Mutating a minibinder against a bacterial ABC transporter ATP-binding protein

Our target is a bacterial ABC transporter ATP-binding protein, with this sequence: MPEREDTRPIKVEVRNLTKRFGDLLVLDNMSFNIRKGEFVCVVGPTGCGKTTFLNCLTRIHMPSEGDLYIDGVPADPRKHNISFVFQEPSALPWLTVEDNLAYGLKIKRIPKAEIDRRVAQILDLMGLWEFRKAYPGELSVSAEQRIIIGRSFAMQPDLLLMDEPYGQMDVKMRFYLEDEVIRLWKELGSTVVFITHNIEEAVYLAERVLILSNKPAKIKEEVRIDLPRPRNITSSRFIEYRNYITDKIKWW

Here is the minibinder we start from: SFIIIYLNNEIELVEEDIKKLEKKLRKLIKEGKEKSEEFKIALKRYKQAIEYRKRLKKLKKKYQ

Structure prediction before any mutation:
């Protein structure tokens, strides 16, 4: 049987991405595509160059060789919009939940009616409607991260980058937030790159997992996760994916 | 860089909020309301916005 064909257009194209710092090669000739509306997780061993990879995608660092394309043209911070989920800045504690969700949309000069519609959609998808007038400090411990993620999805960026966004969360909270992110992603059709060291998380979330090698980092393998949603972490197929990817990371 | 543009936009919005809160605090002082609950709340919000701006500027330095 032929595998499911992905007909979505290419949103992000990375061609022969190479990054050096002096004589130190960190990223070694990386090539891959991300399709519009795709959820891709990136995993790799500790110290493999994930930060350098992310810095090249965000243009903090220019690559030494190769190119990055968004919608078929060279990536340009003045033309393309990438949303980045940071661990350090929090929700805006002086603003309500709904005002937090609207915050980035105001800078984009989006008409008020459209802002209101997007904010209402996010509130509904996250089950936060009844708390829309509350302040983040009046809600549960997780509310801050939920608001930050909701803001990023409301922006409808060309690419949504999440760098270990749940690294500080306990296991129960992480699963709850992961289900919420999948719901947002499905309903909004967002293009997501989710960087994590947690292989179970990657298999739970991703349509495709990119496995990075040790430094100098290469794309060691791309694994399509062909599991129906919601994914059952106890199923034999889930465990097979998790074990396969774990073995690839452990063996360098 | 995408992150610097993002952070600059966030800083700009926080600066606007700080200015609105400053204006509100000055109005309340002019009206003799500096001991009111309304003033205490606005002052708390102002301090929160100032601290958030500080964190954004620190994060921006990290990526420059």
């Amino acid at each position: 049987m032929p595998e499911r064909e992905d007909t979505r257009p290419i949103k992000v194209e990375v061609r022969n991405l190479t990054k050096r710092f002096g004589d130190l090669l960190v990223l070694d000739n990386m090539s891959f595509n991300i399709r519009k509306g795709e959820f891709v997780c990136v995993v790799g061993p500790t110290g493999c160059g994930k930060t350098t990879f992310l810095n090249c995608l965000t243009r903090i660092h220019m690559p030494s060789e190769g190119d990055l394309y968004i919608d078929g043209v060279p990536a340009d911070p003045r033309k393309h919009n990438i949303s980045f989920v940071f661990q350090e800045p929090s929700a805006l504690p002086w603003l309500t939940v709904e005002d937090n969700l609207a915050y980035g949309l105001k800078i984009k000069r989006i008409p008020k009616a459209e802002i209101d519609r997007r904010v209402a959609q996010i509130l509904d998808l996250m089950g936060l409607w009844e708390f829309r007038k509350a302040y983040p400090g009046e809600l549960s411990v997780s509310a801050e991260q939920r608001i930050i993620i909701g803001r990023s999805f409301a922006m409808q960026p060309d690419l949504l980058l999440m760098d270990e966004p749940y690294g500080q969360m306990d296991v129960k909270m992480r699963f709850y937030l992961e289900d919420e992110v999948i719901r947002l992603w499905k309903e909004l059709g967002s293009t997501v790159v989710f960087i994590t060291h947690n292989i179970e998380e990657a298999v739970y979330l991703a349509e495709r997992v990119l496995i990075l090698s040790n430094k100098p980092a290469k794309i060691k393998e791309e694994v399509r996760i062909d599991l129906p949603r919601p994914r059952n972490i106890t199923s034999s197929r889930f465990i097979e994916y998790r074990n396969y990817i774990t073995d690839k990371i452990k063996w360098w | 860089s995408f992150i610097i543009i993002y952070l600059n936009n966030e800083i700009e919005l926080v600066e606007e909020d700080i200015k609105k809160l400053e204006k509100k605090l000055r109005k309340l002082i002019k009206e003799g309301k500096e001991k009111s609950e309304e003033f205490k709340i606005a002052l708390k919000r102002y301090k929160q916005a100032i601290e958030y701006r500080k964190r954004l500027k620190k994060l921006k330095k990290k990526y420059q």

Every structure and binding outcome I describe is a computational prediction, and none comes from an assay.

We begin with Y52L and Y63M. Computationally, this mutant binds far less favorably than the parent sequence, our best design so far. The binder's Y52 was hydrogen bonded to the backbone of target S90 and lay against L92 and W94, while its Y63 covered target I60 and F86. With both rings gone, the binder has no reliable placement, though I can't say which loss matters more.

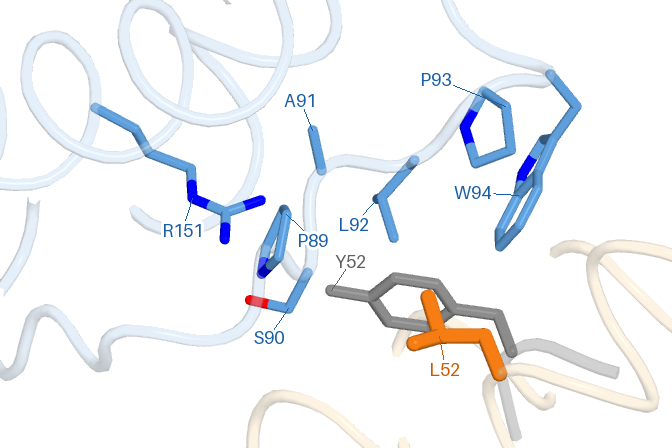
Y52L near target S90, L92 and W94, with the old side chain in gray, the new one in orange and the target's residues in blue. Here and below, any dashes link polar atoms that lie close in one sampled model; a bond that most other predictions lack is treated as absent in the text.

Take N9M with R45L. I'd call this pair a predicted loser for binding. Both new side chains keep the old partners, target I107 for position 9 and target W94 and Y135 for position 45. Elsewhere, binder E10 loses its salt bridge to target R151. A new bridge from binder E12 to target R109 and extra packing on I107 apparently don't compensate.

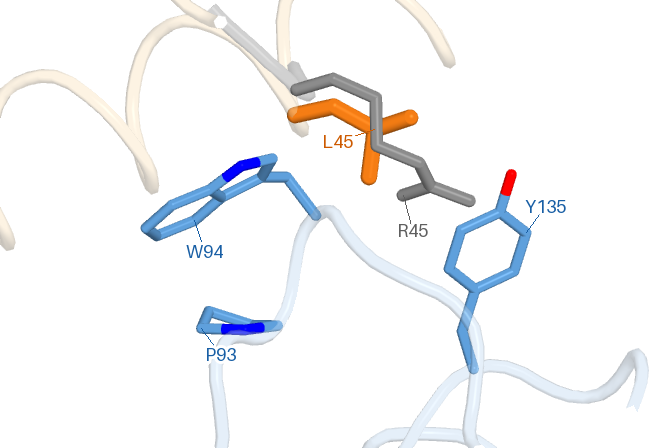
R45L beside target P93, W94 and Y135.

Now consider L7A, A49K and Y63I. Relative to the parent sequence, this mutant is expected to bind far worse, and it finds no convincing position on the target. Binder A49 sat against target W94, where a long, charged lysine may not fit. The other two mutations shrink side chains near target F86, which binder Y63 covered and L7 only grazed.

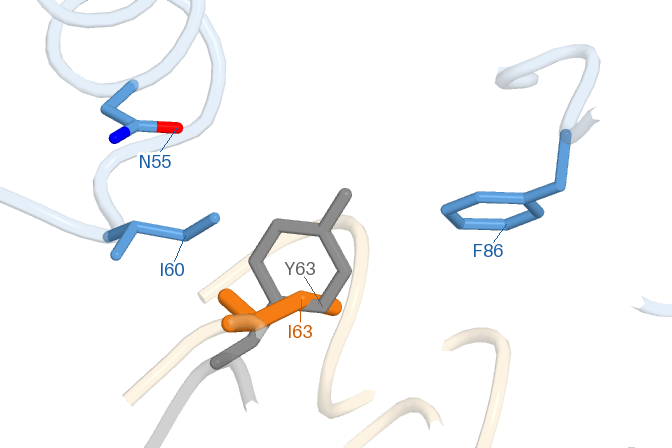
Y63I laid onto the parent's pose, with target N55, I60 and F86.

With L13F and R45I, the modelled association seems to deteriorate. Binder F13 adds contact with target K106, but the backbone hydrogen bond from this position to target Y103 disappears. Binder I45 still touches target W94 but no longer reaches Y135. Either loss could outweigh the added packing.

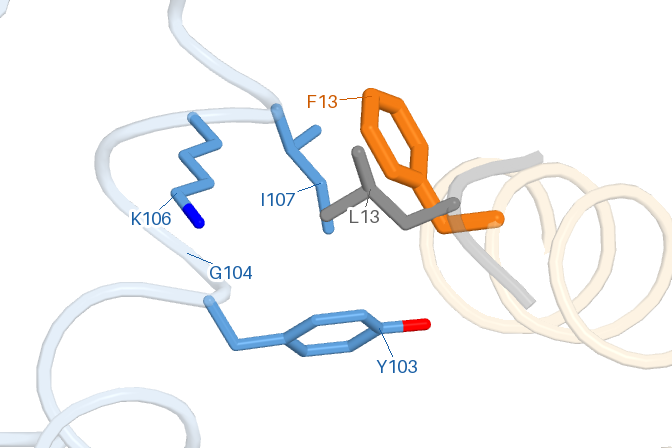
L13F among target Y103, K106 and I107.

The binder carrying I5Y, D17F and Y52L is computed to bind much less favorably than the parent sequence. It has no dependable pose, so I can only reason from the old contacts. Binder I5 rested on target P77, binder D17 hydrogen bonded to target W94 and Y103, and binder Y52 to target S90. Phenylalanine and leucine side chains cannot make those bonds, which may be part of the cost.

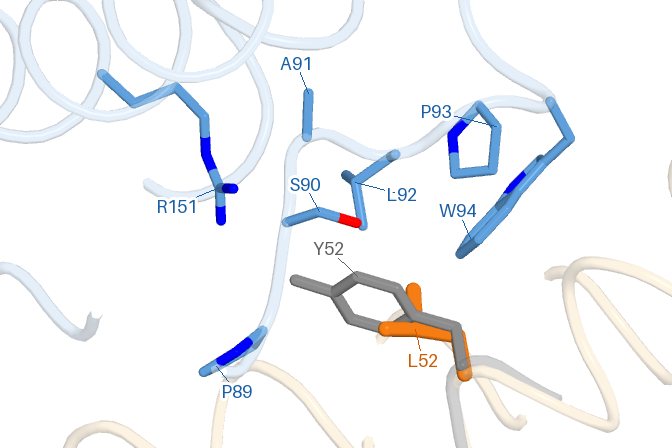
Y52L laid onto the parent's pose, near target S90, L92 and W94.

Next come N9I and V14M, which I'd call a loser for predicted binding. Binder position 9 stays on target I107. Binder M14 keeps target W94 and the backbone hydrogen bond to Y103, but stops packing against that tyrosine. Perhaps flexible methionine fits less neatly than compact valine, even though binder F2 picks up target F84.

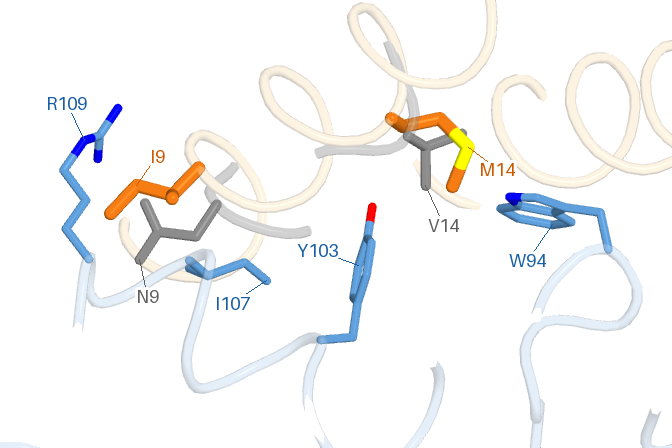
V14M and N9I with target W94, Y103 and I107.

What about Y6F with Q48N? Relative to the parent sequence, the prediction is that it probably binds better. Binder Y6 only brushed target F86 and R151, whereas F6 settles against S83, F84 and F86. Shedding the hydroxyl plausibly suits that aromatic patch. But binder N48 also adds target W94 to its contact with P93, and binder R55 gains a hydrogen bond to the backbone of target E88, so I can't divide the credit. Both mutations enter the parent sequence.

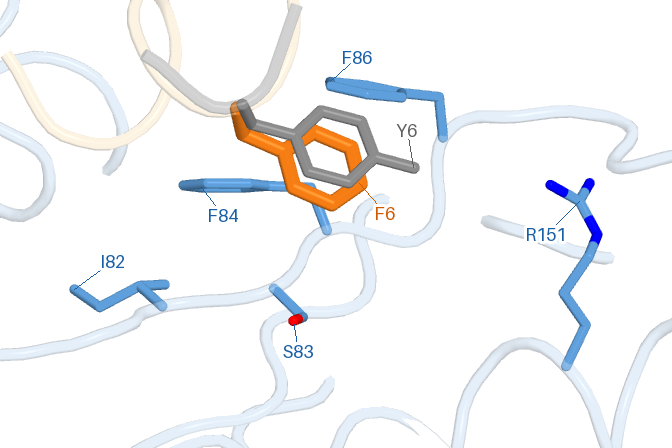
Y6F beside target S83, F84 and F86.

With S1D, D17M and Y52I, the computed association seems to deteriorate sharply, leaving no trustworthy pose. Binder S1 touched target I60, a hydrophobic neighbor that may not welcome aspartate. Methionine gives up the hydrogen bond from binder D17 to target W94, and isoleucine removes the ring that lay on target L92 and W94.

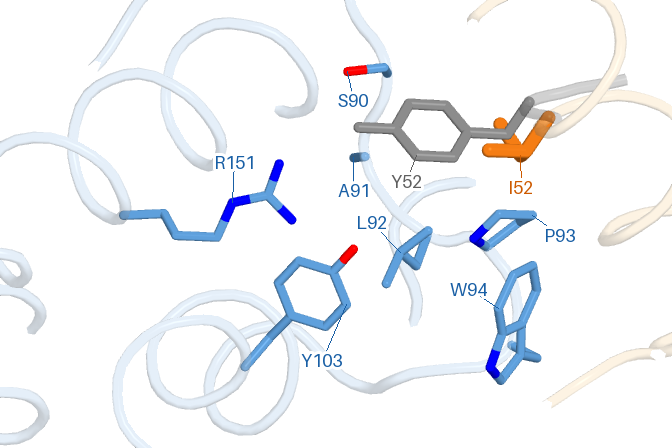
Y52I near target L92, P93 and W94.

Computationally, the mutant with F2G, I3H and V14L compares very unfavorably with the parent sequence and cannot be placed with confidence. Binder F2 was nestled among target T58, R59, P77, H80, I82 and their neighbors, and glycine leaves nothing to fill that pocket. Histidine also brings polarity where binder I3 met target I60, F84 and F86. Both look costly, and a larger residue at binder position 14, beside target W94, may contribute.

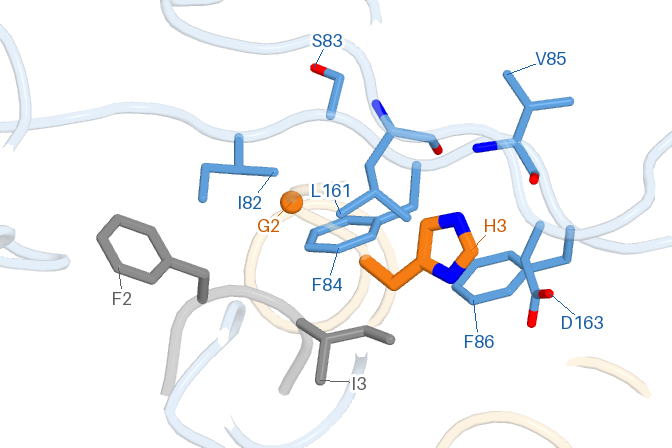
F2G and I3H laid onto the parent's pose, with target I82, F84 and F86.

Then we have K44R and Y52E. I'd call this mutant a loser for modelled binding. Binder position 44 has no lasting contact with the target before or after, and binder E52 keeps the tyrosine's partners, target L92 and W94. The visible loss is the hydrogen bond from binder R55 to target E88, but the contacts don't clearly explain the result.

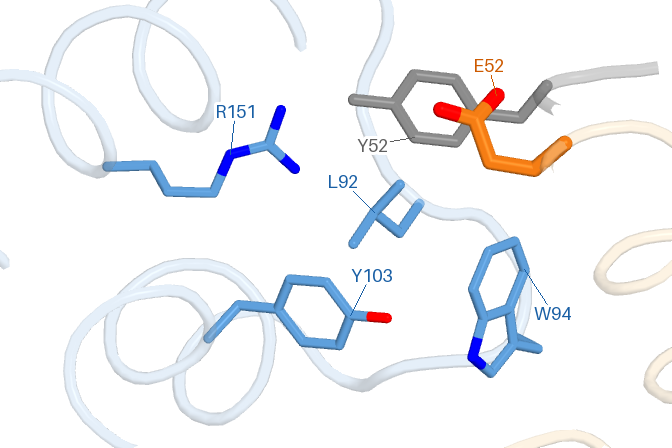
Y52E with target L92, W94, Y103 and R151.

Relative to the parent sequence, the combination of L13F, D17N and R45E is predicted to bind far worse, with no settled pose. Binder L13 lay against target Y103 and K106, while binder D17 and R45 both met target W94. I suspect that neutralizing one charge and reversing another around this tryptophan is disruptive, although F13 has also appeared in an earlier setback.

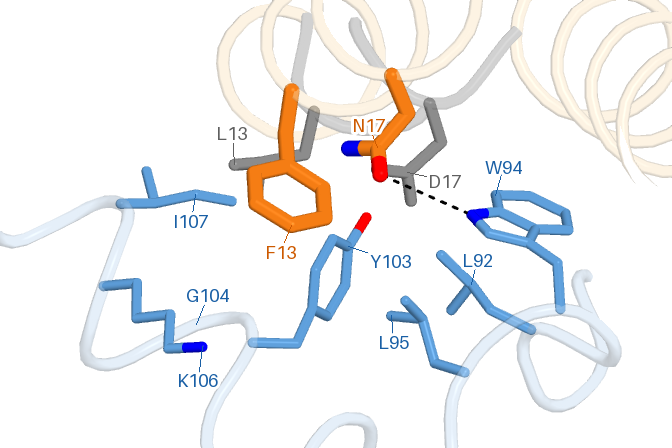
L13F and D17N near target W94, Y103, K106 and I107.

With I5T, F6Y and F39Y, the predicted association seems to weaken greatly. The smaller, more polar T5 of the binder hardly reaches target P77. The restored Y6 keeps target F84 and F86 but loses S83, and binder S1, F2 and L7 lose contacts too. Binder position 39 makes no steady contact either way, so my reading is that the start of the first helix has loosened.

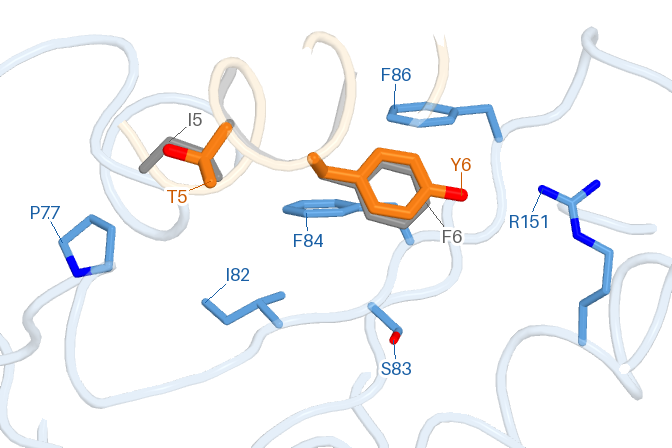
F6Y and I5T beside target P77, S83, F84 and F86.

The binder carrying L7Y and A49V binds, computationally, far less favorably than the parent sequence, and no reliable complex emerges. Binder L7 leaned on target F86, and binder A49 on target W94. Both mutations add bulk where the surfaces already meet, so crowding is a reasonable guess. Valine is also less comfortable in a helix than alanine.

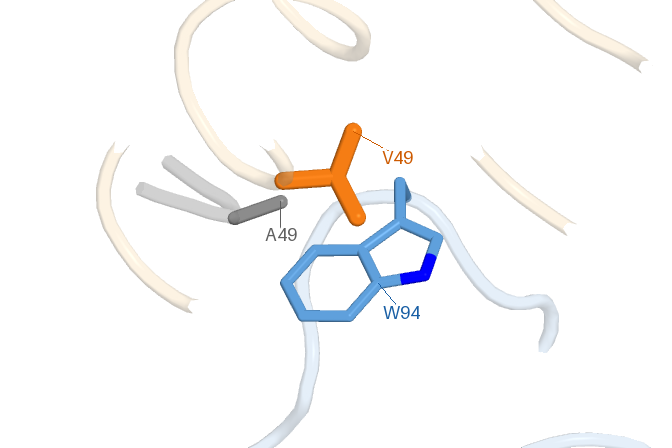
A49V next to target W94.

Now take F2L, L13K and V14K. I'd call them a heavy loser for predicted binding, with no clear position on the target. Leucine offers less surface than binder F2 did to the pocket around target P77 and I82. The lysines put charge where binder L13 and V14 met target Y103 and W94, and binder K13 might also repel target K106.

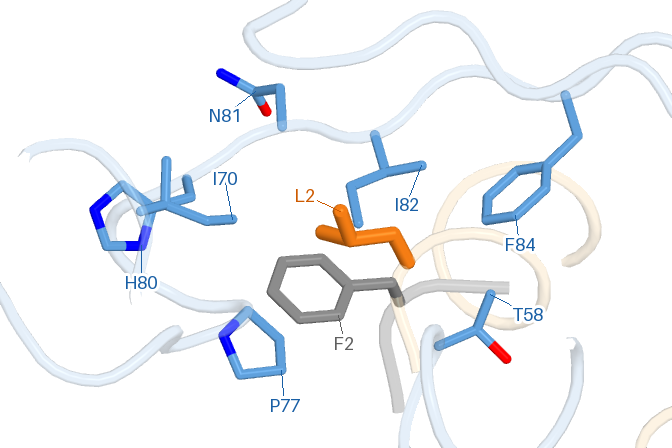
F2L laid onto the parent's pose, among target T58, P77, H80 and I82.

Relative to the parent sequence, S1M with F2Y is expected to bind much worse, and its placement is uncertain. Tyrosine adds only a hydroxyl to binder F2, but a snug pocket may offer that group neither room nor a partner. I can't exclude the methionine, which replaces a small serine against target I60.

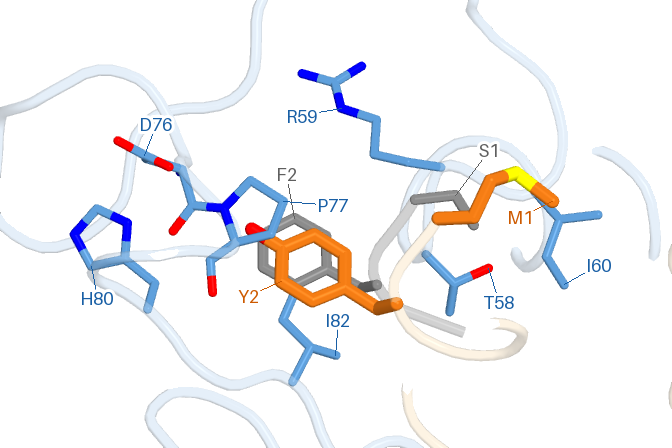
F2Y and S1M with target T58, I60, P77 and H80.

With K23R, R45F and Y52E, the modelled association seems to improve. Binder F45 keeps target W94 and Y135 and adds P93, a cluster of rings that should suit phenylalanine. Binder R23 makes no steady contact, and E52 stays on target L92 and W94. Binder R55 loses its hydrogen bonds to target E88 and S90, yet the design gains overall. Since Y52E fared worse alongside K44R, F45 is a tempting explanation, but no mutant isolates it. All three mutations join the parent sequence.

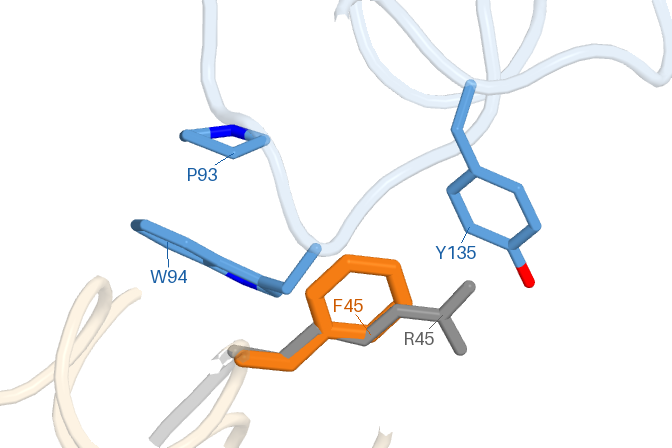
R45F beside target P93, W94 and Y135.

Computationally, the binder carrying F6P, E10M and E52F binds far less favorably than that parent sequence. Binder M10 now rests on target Y103, and binder F52 adds target S90. However, P6 gives up the packing on target S83, F84 and F86, and binder S1 and F2 lose contacts as well. Proline lacks a backbone amide hydrogen, so it may distort the helix besides removing the aromatic ring.

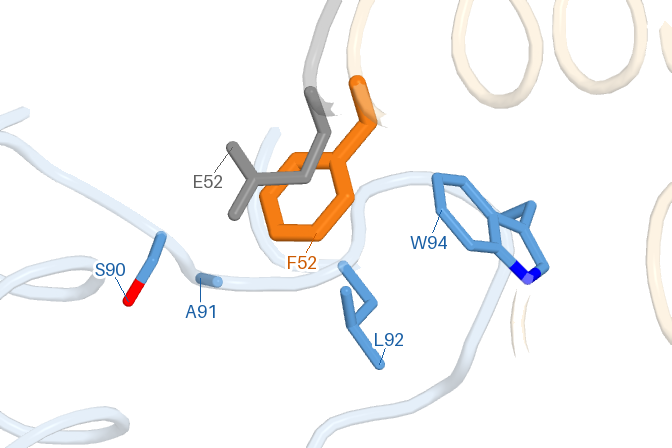
E52F near target S90, L92 and W94.

The best design overall therefore carries Y6F, K23R, R45F, Q48N and Y52E. It is predicted to bind far better than the starting design, with a confidently modelled interface. Here is its sequence: SFIIIFLNNEIELVEEDIKKLERKLRKLIKEGKEKSEEFKIALKFYKNAIEERKRLKKLKKKYQ

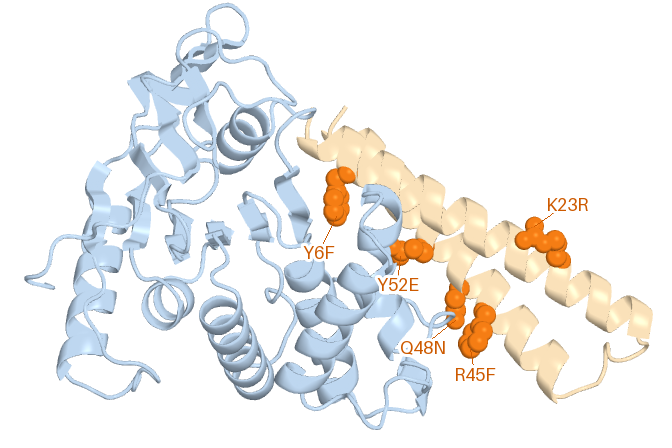
The whole final complex, with the target in pale blue, the binder in pale orange and the side chains that differ from the start as orange spheres.

So what does this target want? The predictions favor a binder that covers two patches. At one, binder F2 fills the pocket around target T58, P77, H80 and I82 and hydrogen bonds to T58, backbone to backbone. Binder F6 lies on target S83, F84 and F86. Around these phenylalanines, the binder's I3, I5, L7, L59 and Y63 supply hydrophobic surface.

The other patch centers on target W94 and Y103. Here the predictions favor a binder with an aromatic F45, a small A49, a hydrogen bonding D17 and aliphatic L13 and V14, with room for polar N48 and E52.

They argue against replacing either phenylalanine at binder positions 2 and 6, even with tyrosine, against enlarging position 49, against putting lysine on the hydrophobic face, and against giving up D17. Because every mutant changes several residues at once, each of these preferences remains an inference.